User: The target is the TubC N-terminal docking domain-containing protein from Sphaerotilaceae.

Target sequence: MGAPELLHHLRGAGLVLTLTPAGGLHVAPRTALTDDHRAAIRTERDALVLALQAEAQDPPSRRSSNPLMTPEQGDECHAGGWDDAELSAFTAREARFIRMGRVADAEHLAERLTLRDRQRDDRRLCLECAALADNRRCLVALSGRLAGADRRIEPVQTILQRCPGFMRASGLA

Starting minibinder sequence: MDLDYYADILAENYFHYLKSGKKYYFNQFLELFEDVYEKVKDDEELMKEFKELVKENIGEDALMFIEYFRRKQ

Here is the predicted structure of the unmutated complex.
Amino acid sequence: MGAPELLHHLRGAGLVLTLTPAGGLHVAPRTALTDDHRAAIRTERDALVLALQAEAQDPPSRRSSNPLMTPEQGDECHAGGWDDAELSAFTAREARFIRMGRVADAEHLAERLTLRDRQRDDRRLCLECAALADNRRCLVALSGRLAGADRRIEPVQTILQRCPGFMRASGLA
Amino acid sequence: MDLDYYADILAENYFHYLKSGKKYYFNQFLELFEDVYEKVKDDEELMKEFKELVKENIGEDALMFIEYFRRKQ
């Protein structure tokens, strides 16, 4: 199945696919995704991005003029849909991670944080923590205030964890 | 409940534990695994889905953690 056919199929299943500011792919609502959808999207990711970029060029833009589509600003929130606040947080987080130099995985990290918020999970990334120092060390651990961790731990910055020493960085959502 | 989300986090903590040997990440894995187990243990369809996701994202050997928490009851 080619990318244009896959895009049409996914939209027919009620999924909304959008381009992120980093040029990646965002798919919502996650609750409408089947395992088959996830596998196809992983396989065809680059081609789907190209297809959405082509639609955004809008040379004969009839693809977005479907009158049955609910284009609107999420005033009618379906249980499985990402609302405007979720999409806004995703975009802000992705842009922040890009500014931190994580261009290759910023989209993935931002998506994971959006999903975390949907689950009301309290886990955080060290990338979100004010205690993460420029030298990749954790300042809470260095001071001996992080029980169970080596004082000189260089934490994996991209794993969600329930850290008792988490300190919210300024400007995080 | 989004079991895919939790399976992804479980896998990252587990594999980092295997790579680094640091029990901190193994404890993070066990804490999350127990949280998920408690939410699925009484629903046969969710338990089936959880087992499949554990096999897919972590590996068949990790199914022993389901038995571990079952016996802990």
């Amino acid at each position: 199945m080619g990318a244009p056919e896959l895009l049409h199929h996914l939209r027919g299943a009620g999924l909304v696919l959008t381009l992120t500011p980093a040029g990646g792919l965002h798919v919502a609502p996650r609750t409408a995704l089947t395992d088959d959808h996830r596998a196809a999207i992983r396989t065809e990711r680059d081609a789907l991005v190209l297809a959405l970029q082509a639609e955004a060029q809008d040379p004969p833009s009839r693809r977005s003029s479907n009158p049955l589509m609910t284009p609107e600003q999420g005033d009618e929130c379906h249980a499985g849909g990402w609302d405007d606040a979720e999409l806004s947080a995703f975009t802000a987080r992705e842009a922040r991670f890009i500014r931190m130099g994580r261009v290759a995985d910023a989209e993935h990290l931002a998506e994971r944080l959006t999903l975390r918020d949907r689950q009301r999970d309290d886990r955080r990334l060290c990338l979100e923590c004010a205690a993460l120092a420029d030298n990749r060390r954790c300042l809470v651990a260095l001071s001996g205030r992080l029980a169970g961790a080596d004082r000189r731990i260089e934490p994996v910055q991209t794993i969600l964890q329930r850290c008792p020493g988490f300190m919210r960085a300024s400007g995080l959502a | 409940m989004d079991l895919d989300y939790y399976a992804d986090i479980l896998a990252e903590n587990y594999f980092h534990y295997l790579k680094s040997g640091k029990k901190y990440y193994f404890n993070q894995f066990l804490e999350l695994f127990e949280d998920v187990y408690e939410k699925v243990k009484d629903d046969e369809e969710l338990m089936k889905e959880f087992k499949e996701l554990v096999k897919e994202n972590i590996g068949e050997d990790a199914l022993m953690f389901i038995e571990y928490f079952r016996r802990k009851q």

Advisor: All structures here are predicted, and each effect comes from comparing modelled interfaces rather than from measurement.

User: The first round puts M1N, D2Y, Y5I and E12Y into the binder. What happens?

Advisor: The modelled interface deteriorates sharply, leaving no reliable pose, so the starting sequence remains the working design. Binder Y5 lies against target L115, R116, Q119 and L160 and hydrogen-bonds to D121, while binder E12 forms a salt bridge with target R112. Losing that ring or that charge could be costly, but the four substitutions cannot be separated.

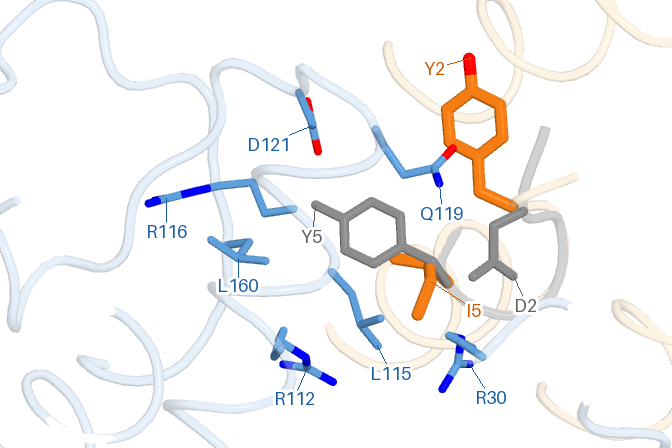
Binder Y5I and D2Y near target L115, R116, Q119 and D121, with old side chains gray, new ones orange and target residues blue. Throughout, dashed lines are the polar contacts of just the one model drawn; the text counts only contacts that most of the models share.

User: What about L46M, in the binder's third helix?

Advisor: The prediction is essentially unchanged, and L46 stays. Neither hydrophobic side chain makes a lasting contact with the target.

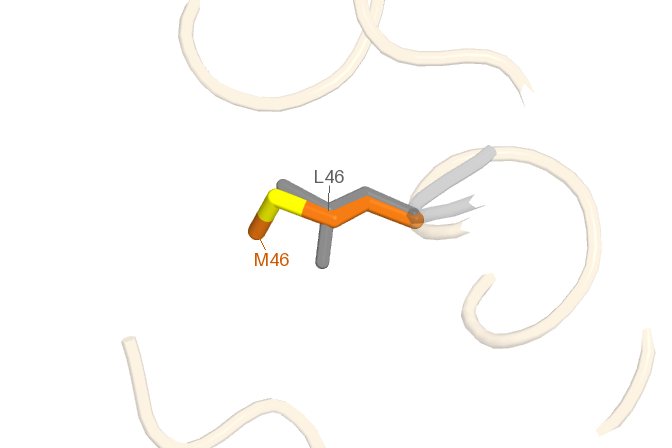
Binder L46M, with no target residue close enough to draw.

User: And Y24W, in the second helix?

Advisor: The modelled interface improves greatly, and W24 enters the working design. The tyrosine touches only target Q161. Tryptophan keeps a hydrogen bond to it and also reaches target L146, G148, A149 and C163, suggesting that the larger ring covers a mostly nonpolar loop surface better. Binder Y25 also settles against target Q161, while binder E31 loses packing against target R162 but keeps their salt bridge.

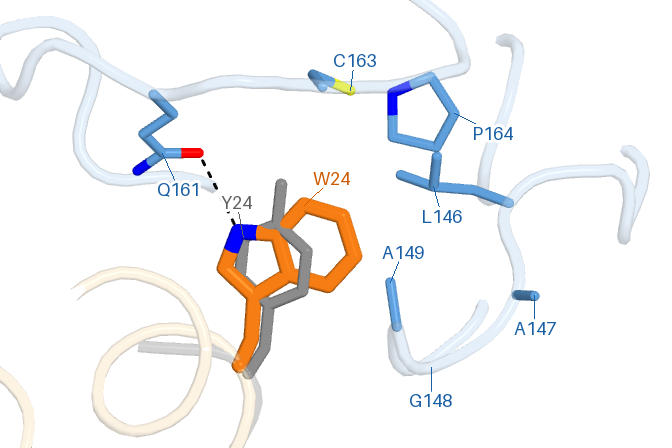
Binder Y24W beside target L146, G148, A149, Q161 and C163.

User: How do Y6N, E12K, W24H and E31D fare together?

Advisor: They are expected to hurt badly and are dropped, with no convincing bound arrangement emerging. Histidine offers less surface than binder W24, and lysine puts a positive charge where binder E12 pairs with target R112. Both are plausible causes, though neither is isolated.

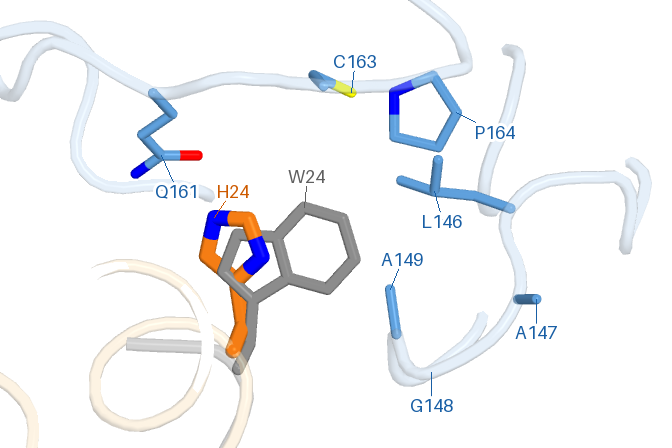
Binder W24H beside target L146, A149, Q161 and C163.

User: What do A7V and K22Q do?

Advisor: The modelled interface improves, and both are carried forward. In a binder loop, K22 only grazes target D150, whereas Q22 rests against target I153, perhaps because an uncharged side chain better suits that hydrophobic neighbor. Binder position 7 makes no steady contact either way, and Y25 loses its contact with target Q161. The credit belongs to the pair.

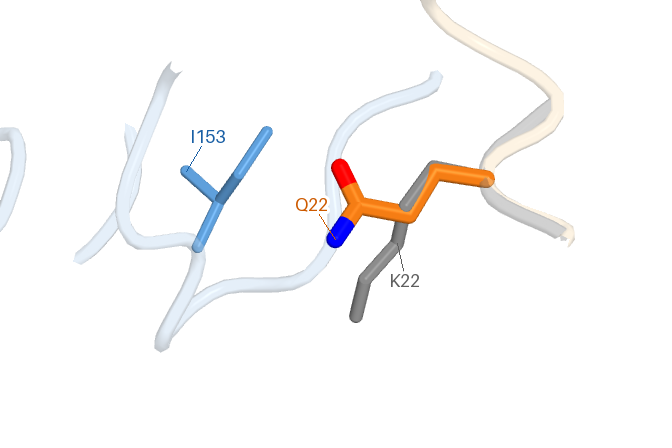
Binder K22Q beside target I153.

User: What does D2Y do alone?

Advisor: It makes no real difference to the prediction, so D2 stays. Tyrosine still touches target Q119, but the backbone hydrogen bond disappears, the pose shifts and binder D4 leaves target R30. This tolerance suggests that the first round's trouble lies with its other substitutions.

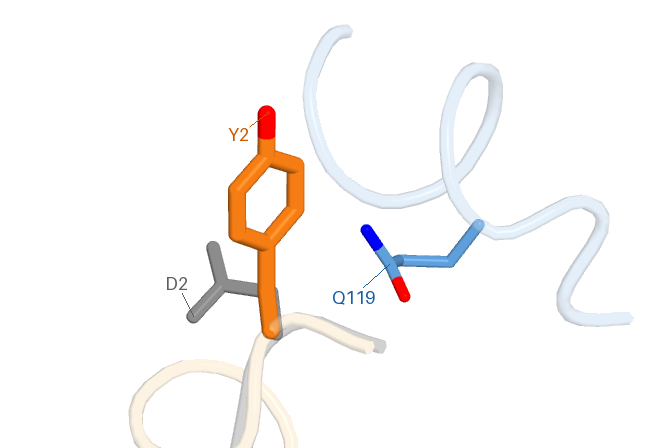
Binder D2Y beside target Q119.

User: How about Y5R, Q22L, E31V and L53N?

Advisor: A severe deterioration follows, with no dependable modelled pose, and none is kept. Arginine replaces binder Y5 beside the positive target R116, and valine cannot preserve binder E31's salt bridge to target R162. The largely inward-looking role of a helix leucine might also matter at binder position 53, which has no steady target contact. Any of these explanations is tentative.

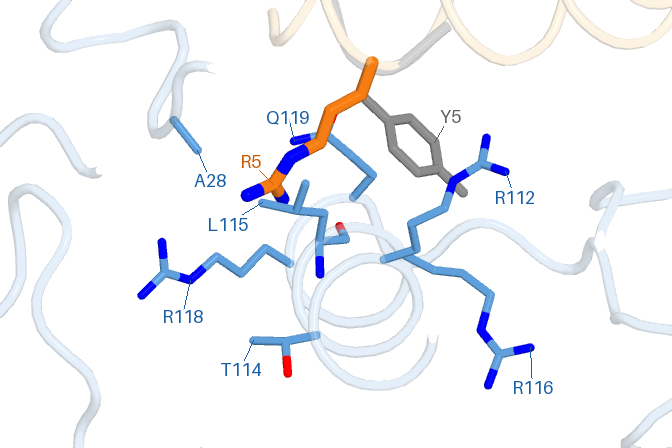
Binder Y5R near target R112, L115, R116 and Q119.

User: What comes of D4L, D8E, N13Q and E31D?

Advisor: This set is expected to help, and all four join the working design. In the first helix, binder D8 and N13 only brush the target. The longer E8 forms a salt bridge with target R112, and Q13 hydrogen-bonds to the backbone of target L160, so extra reach may explain the gain. Binder D31 pairs with target R123 as well as R162, Y25 gains packing on target V156, and L4 gives up the contact with target R30. No single substitution can be credited.

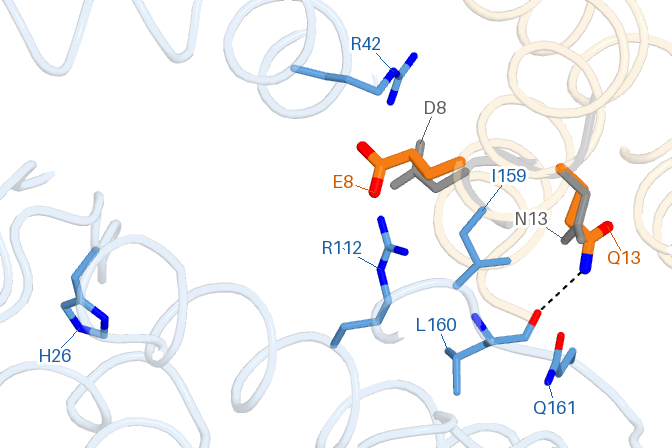
Binder N13Q and D8E near target R112, I159, L160 and Q161.

User: And Y6F with D31N?

Advisor: The modelled interface holds level, and neither is adopted. Binder F6 keeps the contact with target Q119 and adds D121, so the hydroxyl seems dispensable. Binder N31 replaces salt bridges to target R123 and R162 with hydrogen bonds, suggesting that a neutral polar group can serve here.

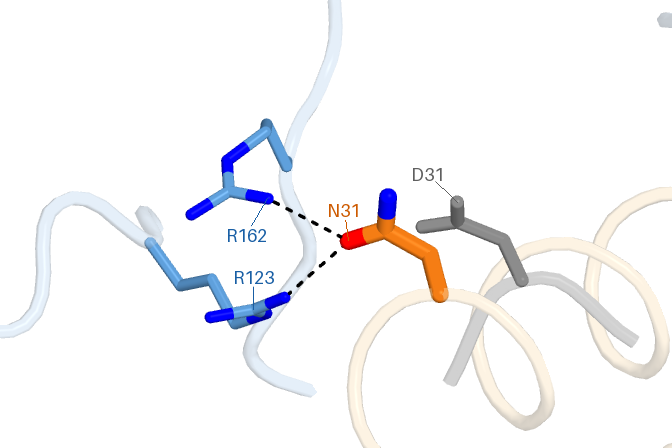
Binder D31N beside target R123 and R162.

User: What is the effect of L4I, E8D, L32A and N57L?

Advisor: They are expected to hurt, so the working design stands. The shorter binder D8 and A32 scarcely reach target R112 and R123, respectively. Binder D31 also loses its bridge to target R123, and E12 its packing on target I159. New contacts, from binder I4 to target T18 and binder I9 to target R123, apparently fail to compensate.

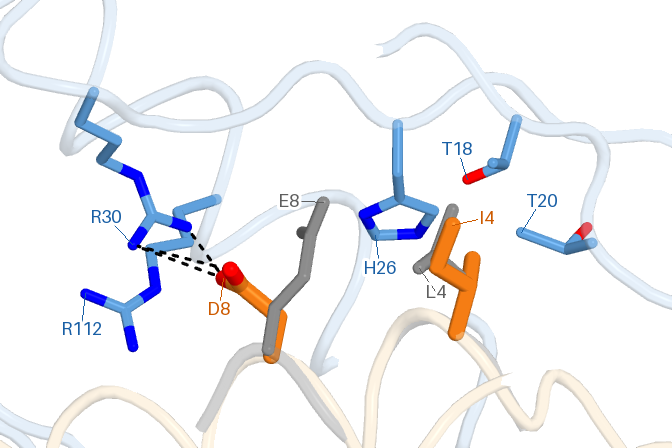
Binder E8D and L4I near target T18, R30 and R112.

User: What about L4Y and K48R?

Advisor: No clear change is predicted, and both are set aside. Binder Y4 lies against target R30, L33 and R38, where leucine has no steady partner, while binder position 48 stays out of contact. The added contacts do not explain the flat result.

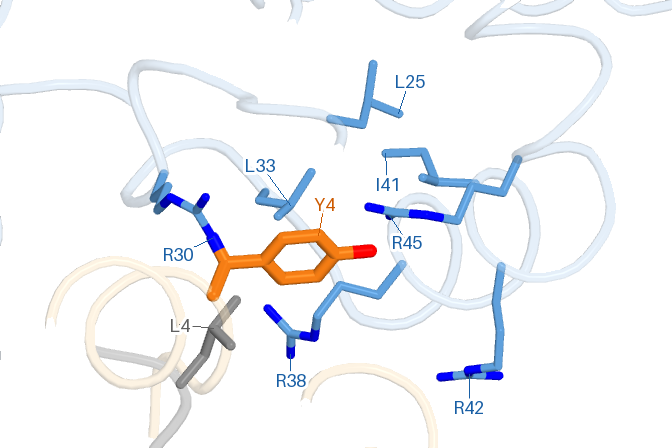
Binder L4Y near target R30, L33 and R38.

User: What if D31E restores the original glutamate?

Advisor: The modelled interface is about as good as before, and D31 stays. Binder E31 bridges to target R162 but not R123. That second bridge therefore seems optional, and is unlikely to account alone for the earlier gain.

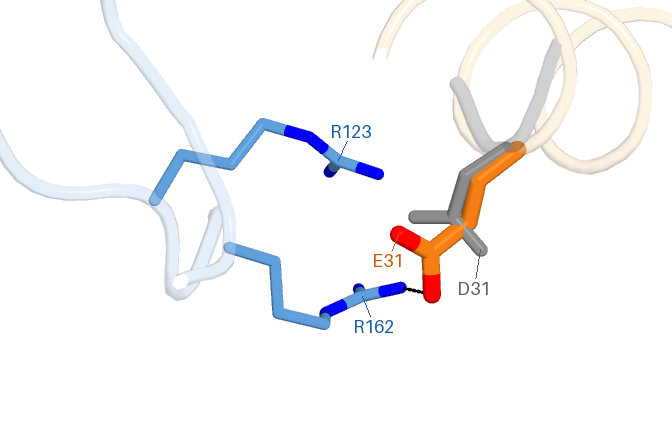
Binder D31E beside target R123 and R162.

User: How does D2Y fare alongside F15D?

Advisor: The pair is expected neither to help nor to hurt, and is not kept. Binder Y2 touches target L115 and here retains the backbone hydrogen bond to Q119, which needs no particular side chain. Binder position 15 has no lasting target partner as either residue.

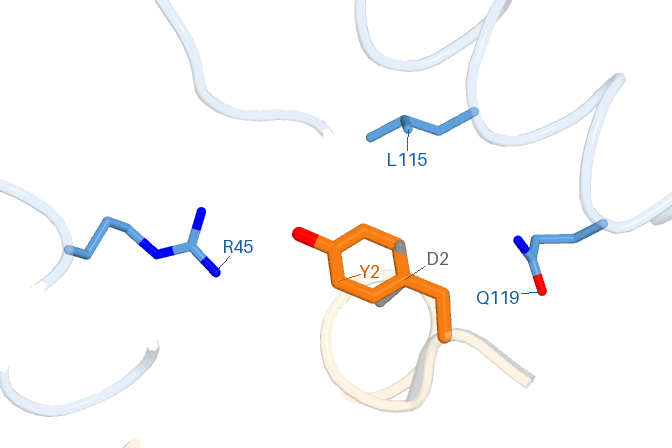
Binder D2Y near target L115 and Q119.

User: And D2N with L4E?

Advisor: The prediction stays about level, leaving the working design as it is. Binder N2 keeps the backbone bond to target Q119 and also packs against it, while E4 finds no stable partner. Both positions appear permissive.

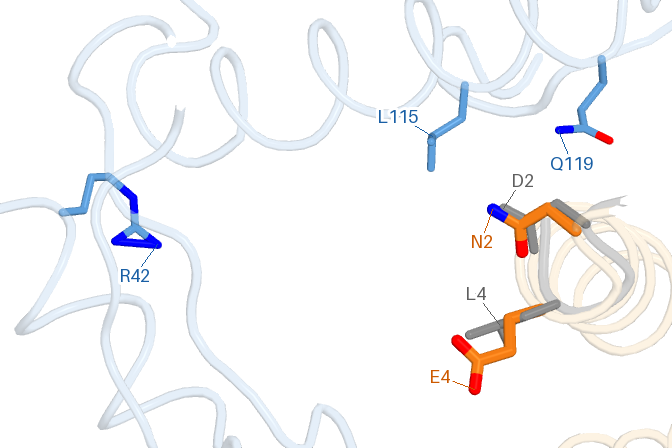
Binder D2N and L4E near target R42, L115 and Q119.

User: What happens with Y6K and Q13L?

Advisor: The modelled interface deteriorates steeply, and both are discarded. Lysine replaces the binder ring resting on target Q119 and brings a positive charge close to target R123, which probably repels it. Binder L13 touches target I159, but its side chain cannot hydrogen-bond to the L160 backbone, and binder Y25 loses contact with target I159. Either substitution could be responsible.

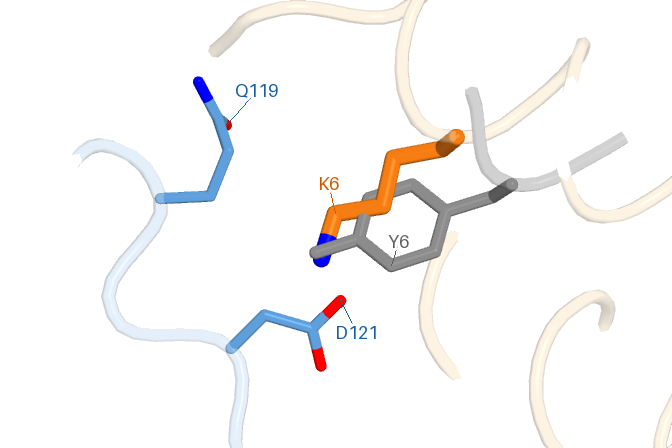
Binder Y6K near target Q119 and D121.

User: How about Y5F, E8L, L53E and E56R?

Advisor: These are expected to hurt heavily and are not carried forward, with no trustworthy pose predicted. Binder F5 lacks the hydroxyl for bonding to target D121, L8 cannot pair with target R112, and R56 reverses the charge that pairs with target R42. Binder E53 also puts a charge in place of a leucine that may support the fold. Their individual shares are unknown.

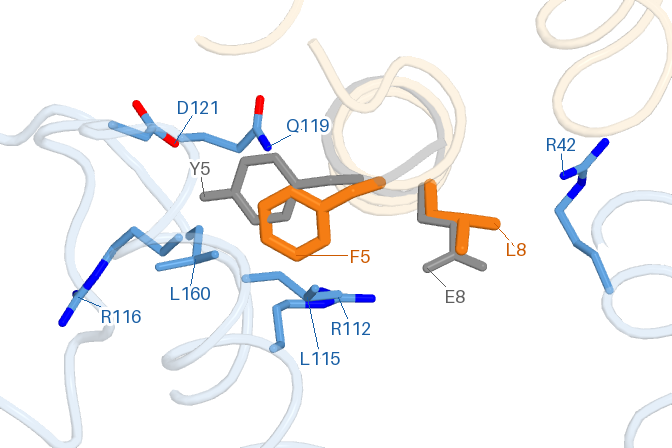
Binder Y5F and E8L near target R112, L115, R116 and D121.

User: Which design comes out best, and what does this target want?

Advisor: The best carries D4L, A7V, D8E, N13Q, K22Q, Y24W and E31D. Its modelled interface is confidently predicted and greatly improved over the start.

Final sequence: MDLLYYVEILAEQYFHYLKSGQKWYFNQFLDLFEDVYEKVKDDEELMKEFKELVKENIGEDALMFIEYFRRKQ

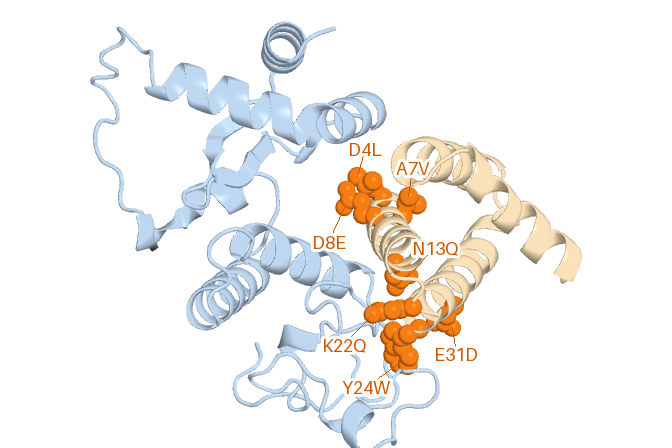
The whole final complex, with the target pale blue, the binder pale orange and side chains that differ from the start as orange spheres.

Most clearly, the predictions favor tryptophan at binder position 24, covering target L146, G148, A149 and C163. They also favor acids facing the target's arginines: binder E8 and E12 at R112, D31 and D35 at R123 and R162, and E56 at R42. Binder position 31 also accepts glutamate or, alongside Y6F, asparagine.

Around these, the favored design keeps binder Y5 against target L115, R116 and D121, an aromatic ring at binder position 6 against target Q119, and binder L32 against target R123. Binder Q13, Y25 and Q28 hydrogen-bond to the backbone of target L160, V156 and R162, respectively, while binder I9 and H16 cover target L160 and V156. These preferences rest on combined substitutions or on contacts alone, so they are less certain.

Binder positions 2 and 4 tolerate varied side chains, and extra contacts there bring no clear predicted benefit. The predictions suggest avoiding positive charges near the target's arginines, shorter side chains at binder positions 8, 24 and 32, and the loss of Y5.